# Antibody Fv variants against a bacterial nucleoside 2-deoxyribosyltransferase

Target, nucleoside 2-deoxyribosyltransferase (residues carry no prefix): MSAKTTIFLSGGFKSDWQLKVINRYSEKFDFFNPRNHEIKEPHLYASWDIHYVRKCDILFAYMESTNPSGFGLMFELGMAYALNKTIILVDEKSHEDPVFAKYFKIAHQPSSNVFSNLEEAFLFLDKFV

Starting Fv (heavy chain H: and light chain L:, each numbered sequentially): VH: QVQLVQSGAELKKPGSSVKVSCKASGYTITSYFMNWVKQAPGQGLEWIGRIKPYYDIIHYNQDFKDKATLTVDKSTNTAYMELSSLRSEDTAVYYCARQTFAGPEDWGQGTLVTVSS VL: DIQMTQSPSTLSASVGDRVTITCKASENVFKFLSWYQQKPGKAPKLLIYGASNLQTGVPSRFSGSGSGTDFTLTISSLQPDDFATYYCGQNKRGLFTFGQGTKVEVK

All structures and binding outcomes here are computed predictions, not measurements.

## H:Phe101Trp

H:Phe101, in CDR-H3, packs against the target's Leu123, Phe124 and Lys127. The tryptophan variant is predicted to bind about as tightly as the incumbent, the starting design, which stays. The larger ring keeps Phe124 and Lys127 but loses Leu123, so this helical patch seems to accept extra aromatic bulk without rewarding it.

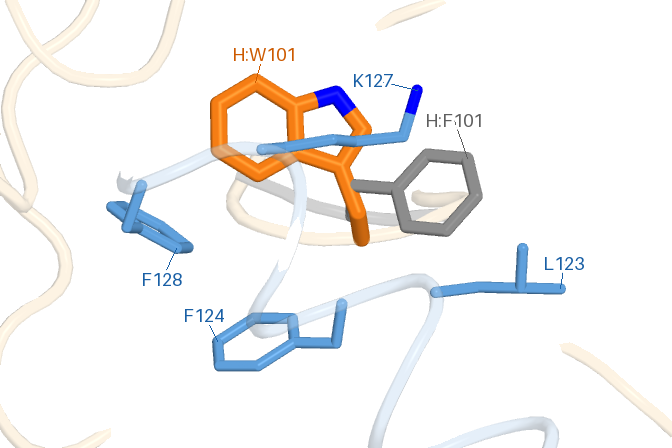
H:Phe101Trp beside Leu123, Phe124, Lys127 and Phe128, with the old side chain gray, the new one orange and target residues blue. In every panel, a dashed line is a polar contact in that particular model; the text counts only contacts that most of the models share.

## L:Phe32Asn

L:Phe32, in CDR-L1, rests against Thr86, Phe124 and Phe128. Relative to the incumbent, asparagine is predicted to be highly detrimental to binding. No reliable bound structure emerges. A small polar amide is probably a poor substitute for a ring on this largely hydrophobic surface.

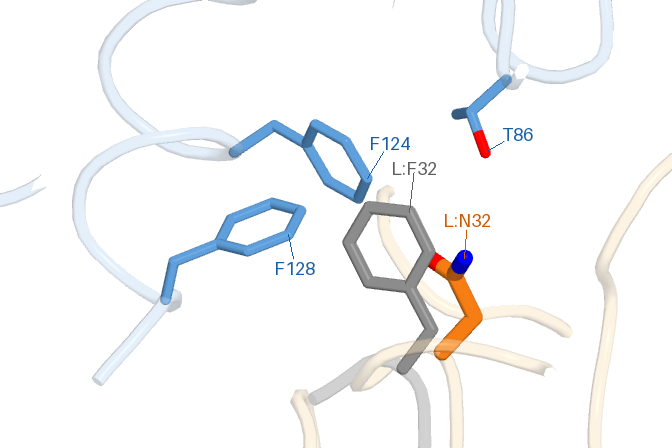
L:Phe32Asn with Thr86, Phe124 and Phe128.

## H:Tyr54Arg

H:Tyr54, in CDR-H2, stacks against His95 and hydrogen-bonds to it. Our model estimates that arginine diminishes binding. It leaves His95 for a hydrogen bond to Ser116, which H:Tyr55 also gains, while L:Phe30 loses Thr5. A long, positively charged side chain may be unwelcome here.

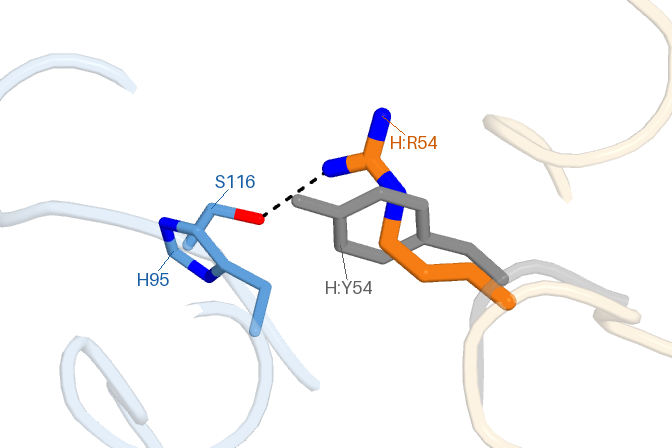
H:Tyr54Arg with His95 and Ser116.

## L:Lys92His

The binder is altered in CDR-L3, where the backbone of L:Lys92 hydrogen-bonds to Thr86. With histidine, its predicted grip is greatly loosened, and the complex cannot be modelled with confidence. Histidine could make the same backbone bond, so the contacts do not explain the loss.

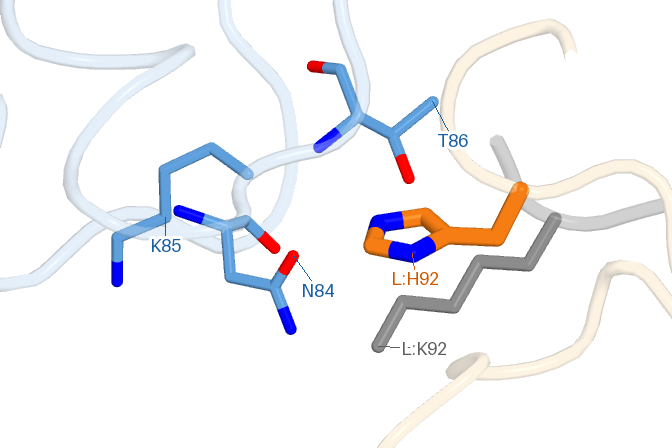
L:Lys92His with Asn84, Lys85 and Thr86.

## L:Gly94Thr

L:Gly94, also in CDR-L3, only grazes Ser112. The threonine variant is predicted to bind more tightly and becomes the incumbent. The new side chain packs against Pro110, although H:Arg50 loses its bond to the Ser112 backbone and H:Phe101 loses Leu123. Threonine may fill a little space beside the target loop in this version of the interface.

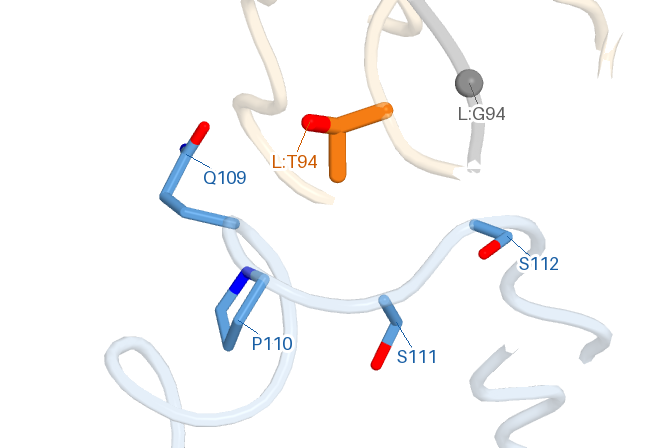
L:Gly94Thr with Gln109, Pro110, Ser111 and Ser112.

## H:Asp56Pro

H:Asp56, in CDR-H2, forms a salt bridge with Lys105 and a backbone hydrogen bond to Gln109. Proline is expected to harm binding severely, and it yields no trustworthy pose. It removes the charge, lacks a backbone NH and restricts the loop's shape, any of which could be responsible.

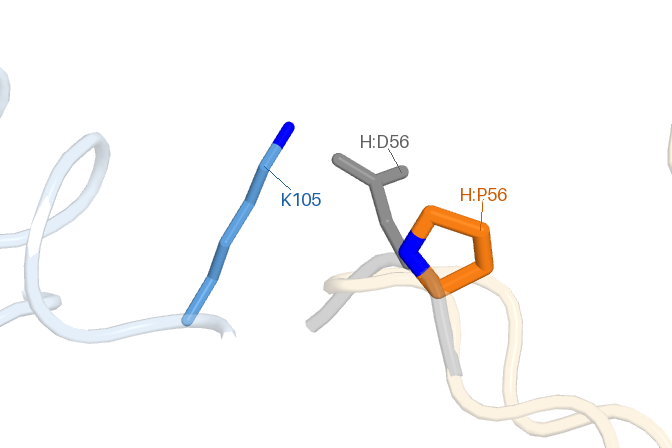
H:Asp56Pro with Lys105.

## H:Arg50Asn

In the incumbent, H:Arg50 of CDR-H2 makes only slight contact with Ser112. The model estimates that asparagine sharply reduces binding, and it finds no dependable placement for the Fv. So faint a contact does not account for this; the arginine may support the surrounding loops.

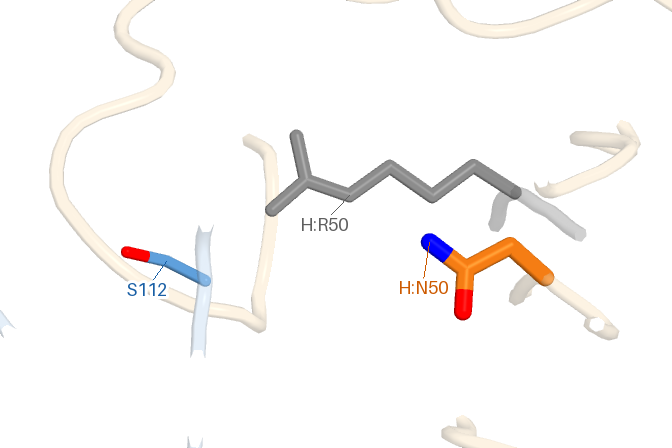
H:Arg50Asn with Ser112.

## H:Ile58Tyr

This mutation alters a CDR-H2 residue whose backbone hydrogen-bonds to Gln109. The predicted grip tightens, and H:Tyr58 joins the incumbent. The backbone bond persists, and the differences lie elsewhere: H:Lys52 gains a hydrogen bond to Asn113, H:Tyr55 trades the backbone of Asp91 for that of Ser116, and L:Phe30 loses Thr5. The ring plausibly acts indirectly, by adjusting how the loop sits.

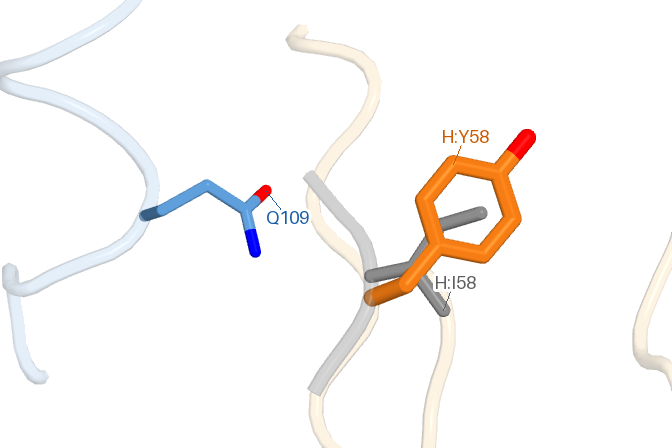
H:Ile58Tyr with Gln109.

## L:Tyr49Pro

L:Tyr49 is a framework residue that leans on Lys127. The proline variant is predicted to bind more tightly than the incumbent and replaces it. Proline hardly reaches Lys127, but H:Phe101 regains Leu123, H:Ala102 packs against Phe128 and L:Phe30 returns to Thr5. Removing the bulky ring may let CDR-H3 settle against the target's C-terminal helix.

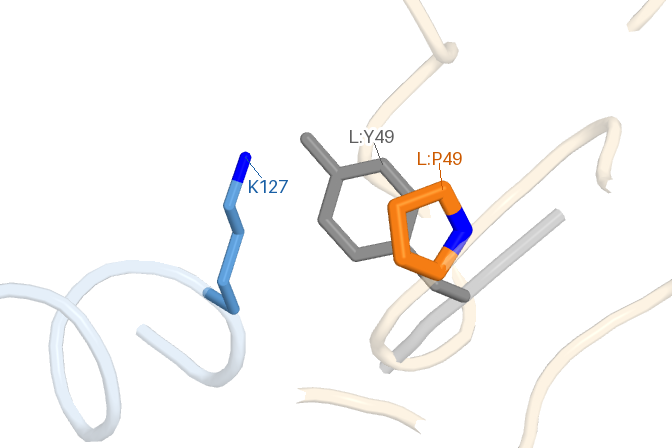
L:Tyr49Pro with Lys127.

## H:Phe33Gln

H:Phe33, in CDR-H1, packs against Asn113. Glutamine is likely, by the prediction, to be very damaging to binding. It scarcely meets Asn113, H:Lys52 loses its bonds to Asn113 and the Val114 backbone, and H:Tyr55 comes off Val114. New packing elsewhere, on Lys105, Phe124 and Lys127, does not compensate. The ring probably helps hold CDR-H2 against this target strand.

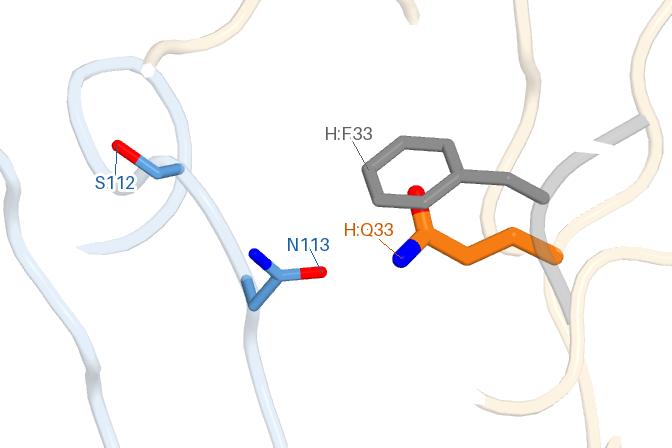
H:Phe33Gln with Ser112 and Asn113.

## H:Tyr58Lys

H:Tyr58 meets the target through its backbone bond to Gln109. Our model estimates that lysine weakens binding. That bond survives and L:Phe32 picks up Phe124, but both H:Phe33 and H:Lys52 lose Asn113. Since isoleucine, tyrosine and lysine all bond to Gln109, tyrosine's advantage seems to lie in positioning its neighbours.

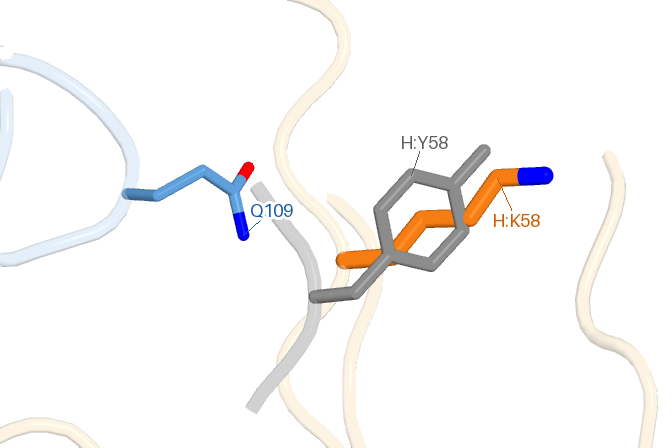
H:Tyr58Lys with Gln109.

## L:Arg93Asn

The binder is changed at L:Arg93 in CDR-L3, which packs against Asn84 and Lys85 and hydrogen-bonds to the Asn84 backbone. Its computed grip stays about the same, and the incumbent is retained. Asparagine only brushes Asn84, Lys85 and Ser112, but L:Lys92 takes over bonding to the Asn84 backbone, which may offset the loss. L:Phe30 also shifts from Asp57 to the target's Phe29.

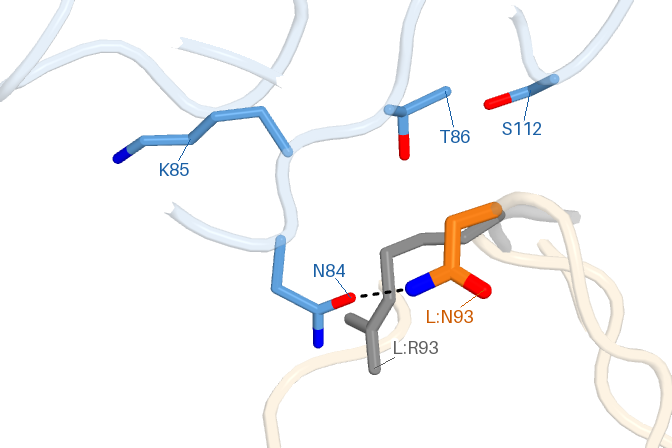
L:Arg93Asn with Asn84, Lys85, Thr86 and Ser112.

## H:Tyr55Glu

H:Tyr55, in CDR-H2, lies against His108 and Val114. The glutamate variant is predicted to bind less tightly than the incumbent. It still packs on both and adds a backbone hydrogen bond to His108, while H:Lys52 loses Asn113. A carboxylate may be costly beside nonpolar Val114 and near acidic Asp91.

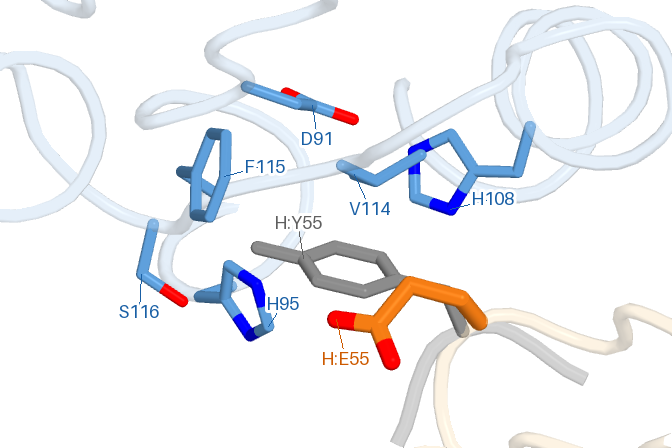
H:Tyr55Glu with Asp91, His95, His108, Val114, Phe115 and Ser116.

## L:Phe32Ile

L:Phe32 now contacts the target's Ile58, Thr86 and Phe128. Isoleucine is expected to be detrimental to binding. It reaches only Phe128, which H:Ala102 loses, although CDR-H2 gains contacts with Asp91 and Gln109. Taken with the asparagine variant, this suggests that the site needs a ring's breadth as well as hydrophobicity.

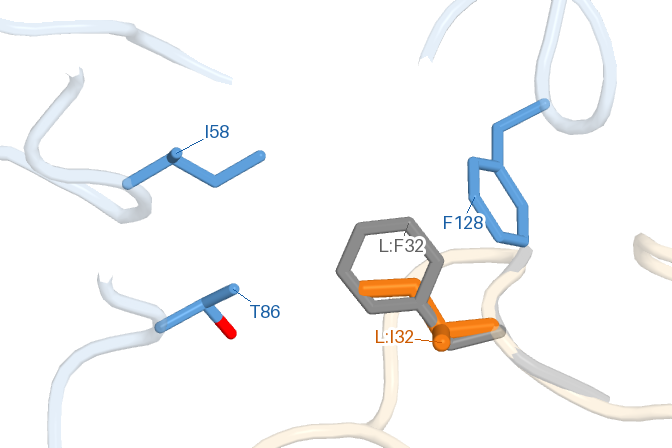
L:Phe32Ile with the target's Ile58, Thr86 and Phe128.

## H:Lys52Val

H:Lys52, in CDR-H2, hydrogen-bonds to Asn113 and the Val114 backbone. The model estimates that valine greatly diminishes binding, leaving no credible bound arrangement. Valine is short and has no side-chain donor, so it probably cannot tie the loop to this strand.

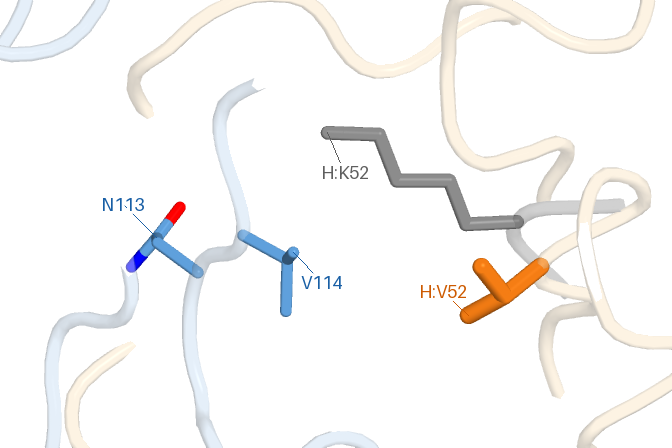
H:Lys52Val with Asn113 and Val114.

## H:Tyr54Gly

This mutation removes the side chain that packs against and hydrogen-bonds to His95. The predicted grip is essentially unchanged, and the incumbent stays. Glycine makes no lasting target contact, so the His95 interaction appears dispensable. The earlier penalty for arginine more likely reflects what it introduces than what it replaces.

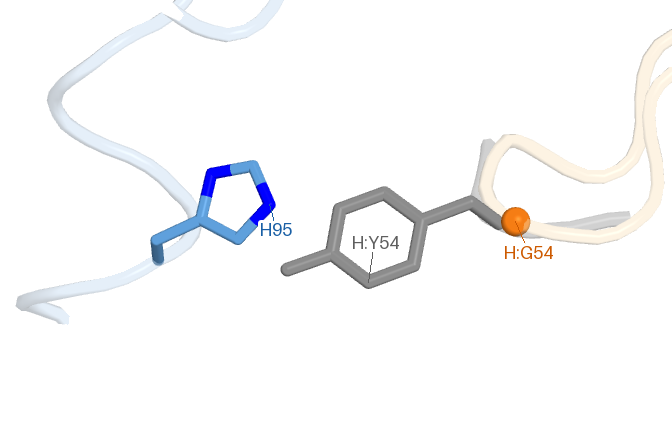
H:Tyr54Gly with His95.

## L:Thr94Gly

L:Thr94 by now only skims the target from Gln109 to Ser112. The reversion is predicted to bind about as tightly as the incumbent, which keeps threonine. Glycine grazes Ser112, H:Arg50 recovers its bond to that residue's backbone, and H:Phe33 and H:Lys52 lose Asn113. These changes may cancel, and threonine's earlier benefit seems to depend on the rest of the design.

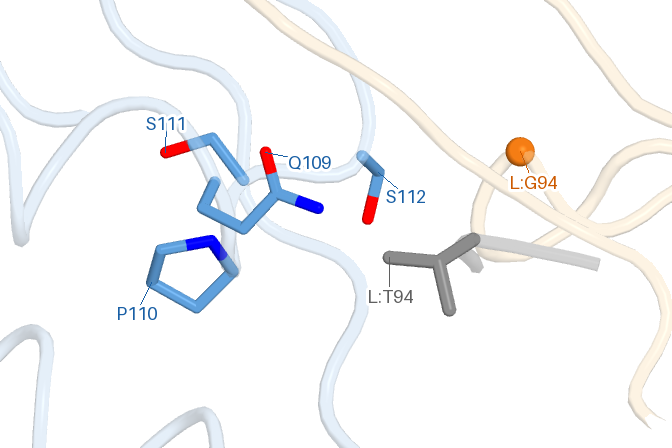
L:Thr94Gly with Gln109, Pro110, Ser111 and Ser112.

## L:Gly94Thr + H:Ile58Tyr + L:Tyr49Pro

The best design overall carries these mutations. It is predicted to bind far more tightly than the starting Fv, with a confidently modelled interface.

Final Fv: VH: QVQLVQSGAELKKPGSSVKVSCKASGYTITSYFMNWVKQAPGQGLEWIGRIKPYYDIYHYNQDFKDKATLTVDKSTNTAYMELSSLRSEDTAVYYCARQTFAGPEDWGQGTLVTVSS VL: DIQMTQSPSTLSASVGDRVTITCKASENVFKFLSWYQQKPGKAPKLLIPGASNLQTGVPSRFSGSGSGTDFTLTISSLQPDDFATYYCGQNKRTLFTFGQGTKVEVK

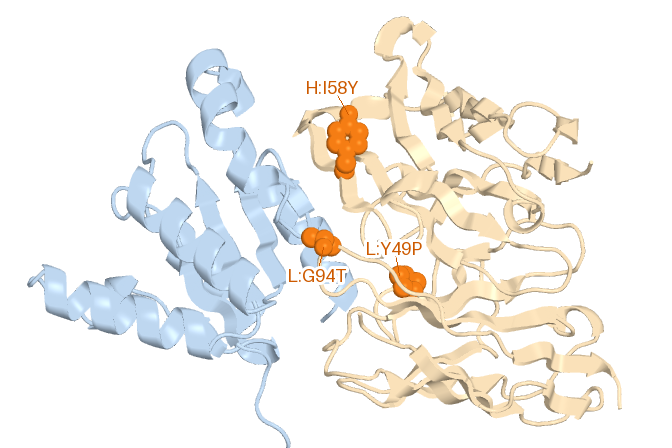
The whole final complex, with the target pale blue, the binder pale orange and the side chains that differ from the start as orange spheres.

## What the target wants from a binder

Along the target's Lys105 to Val114 stretch, the predictions favor a well-supported CDR-H2. That means a long hydrogen-bond donor at H:Lys52 for Asn113 and Val114, an acidic H:Asp56 opposite Lys105, and aromatic rings at H:Phe33, H:Tyr55 and H:Tyr58. Both H:Arg50 and, across the interface, L:Lys92 are worth keeping, although their contacts understate their apparent importance.

On the hydrophobic surface around Phe124 and Phe128, the predictions favor phenylalanine at L:32, either tested aromatic at H:101, and proline over tyrosine at L:49. There is more freedom at H:54, which tolerates glycine, at L:93, which tolerates asparagine, and at L:94, where threonine and glycine end up comparable.

The predictions argue against polar or charged replacements for the rings at H:33, H:55, H:58 and L:32, and against isoleucine at L:32, valine at H:52, arginine at H:54 and proline at H:56. Contacts alone are a weak guide here: the computed gains at H:58 and L:49 come with no new direct contact, so a mutation is best judged by its effect on the whole interface.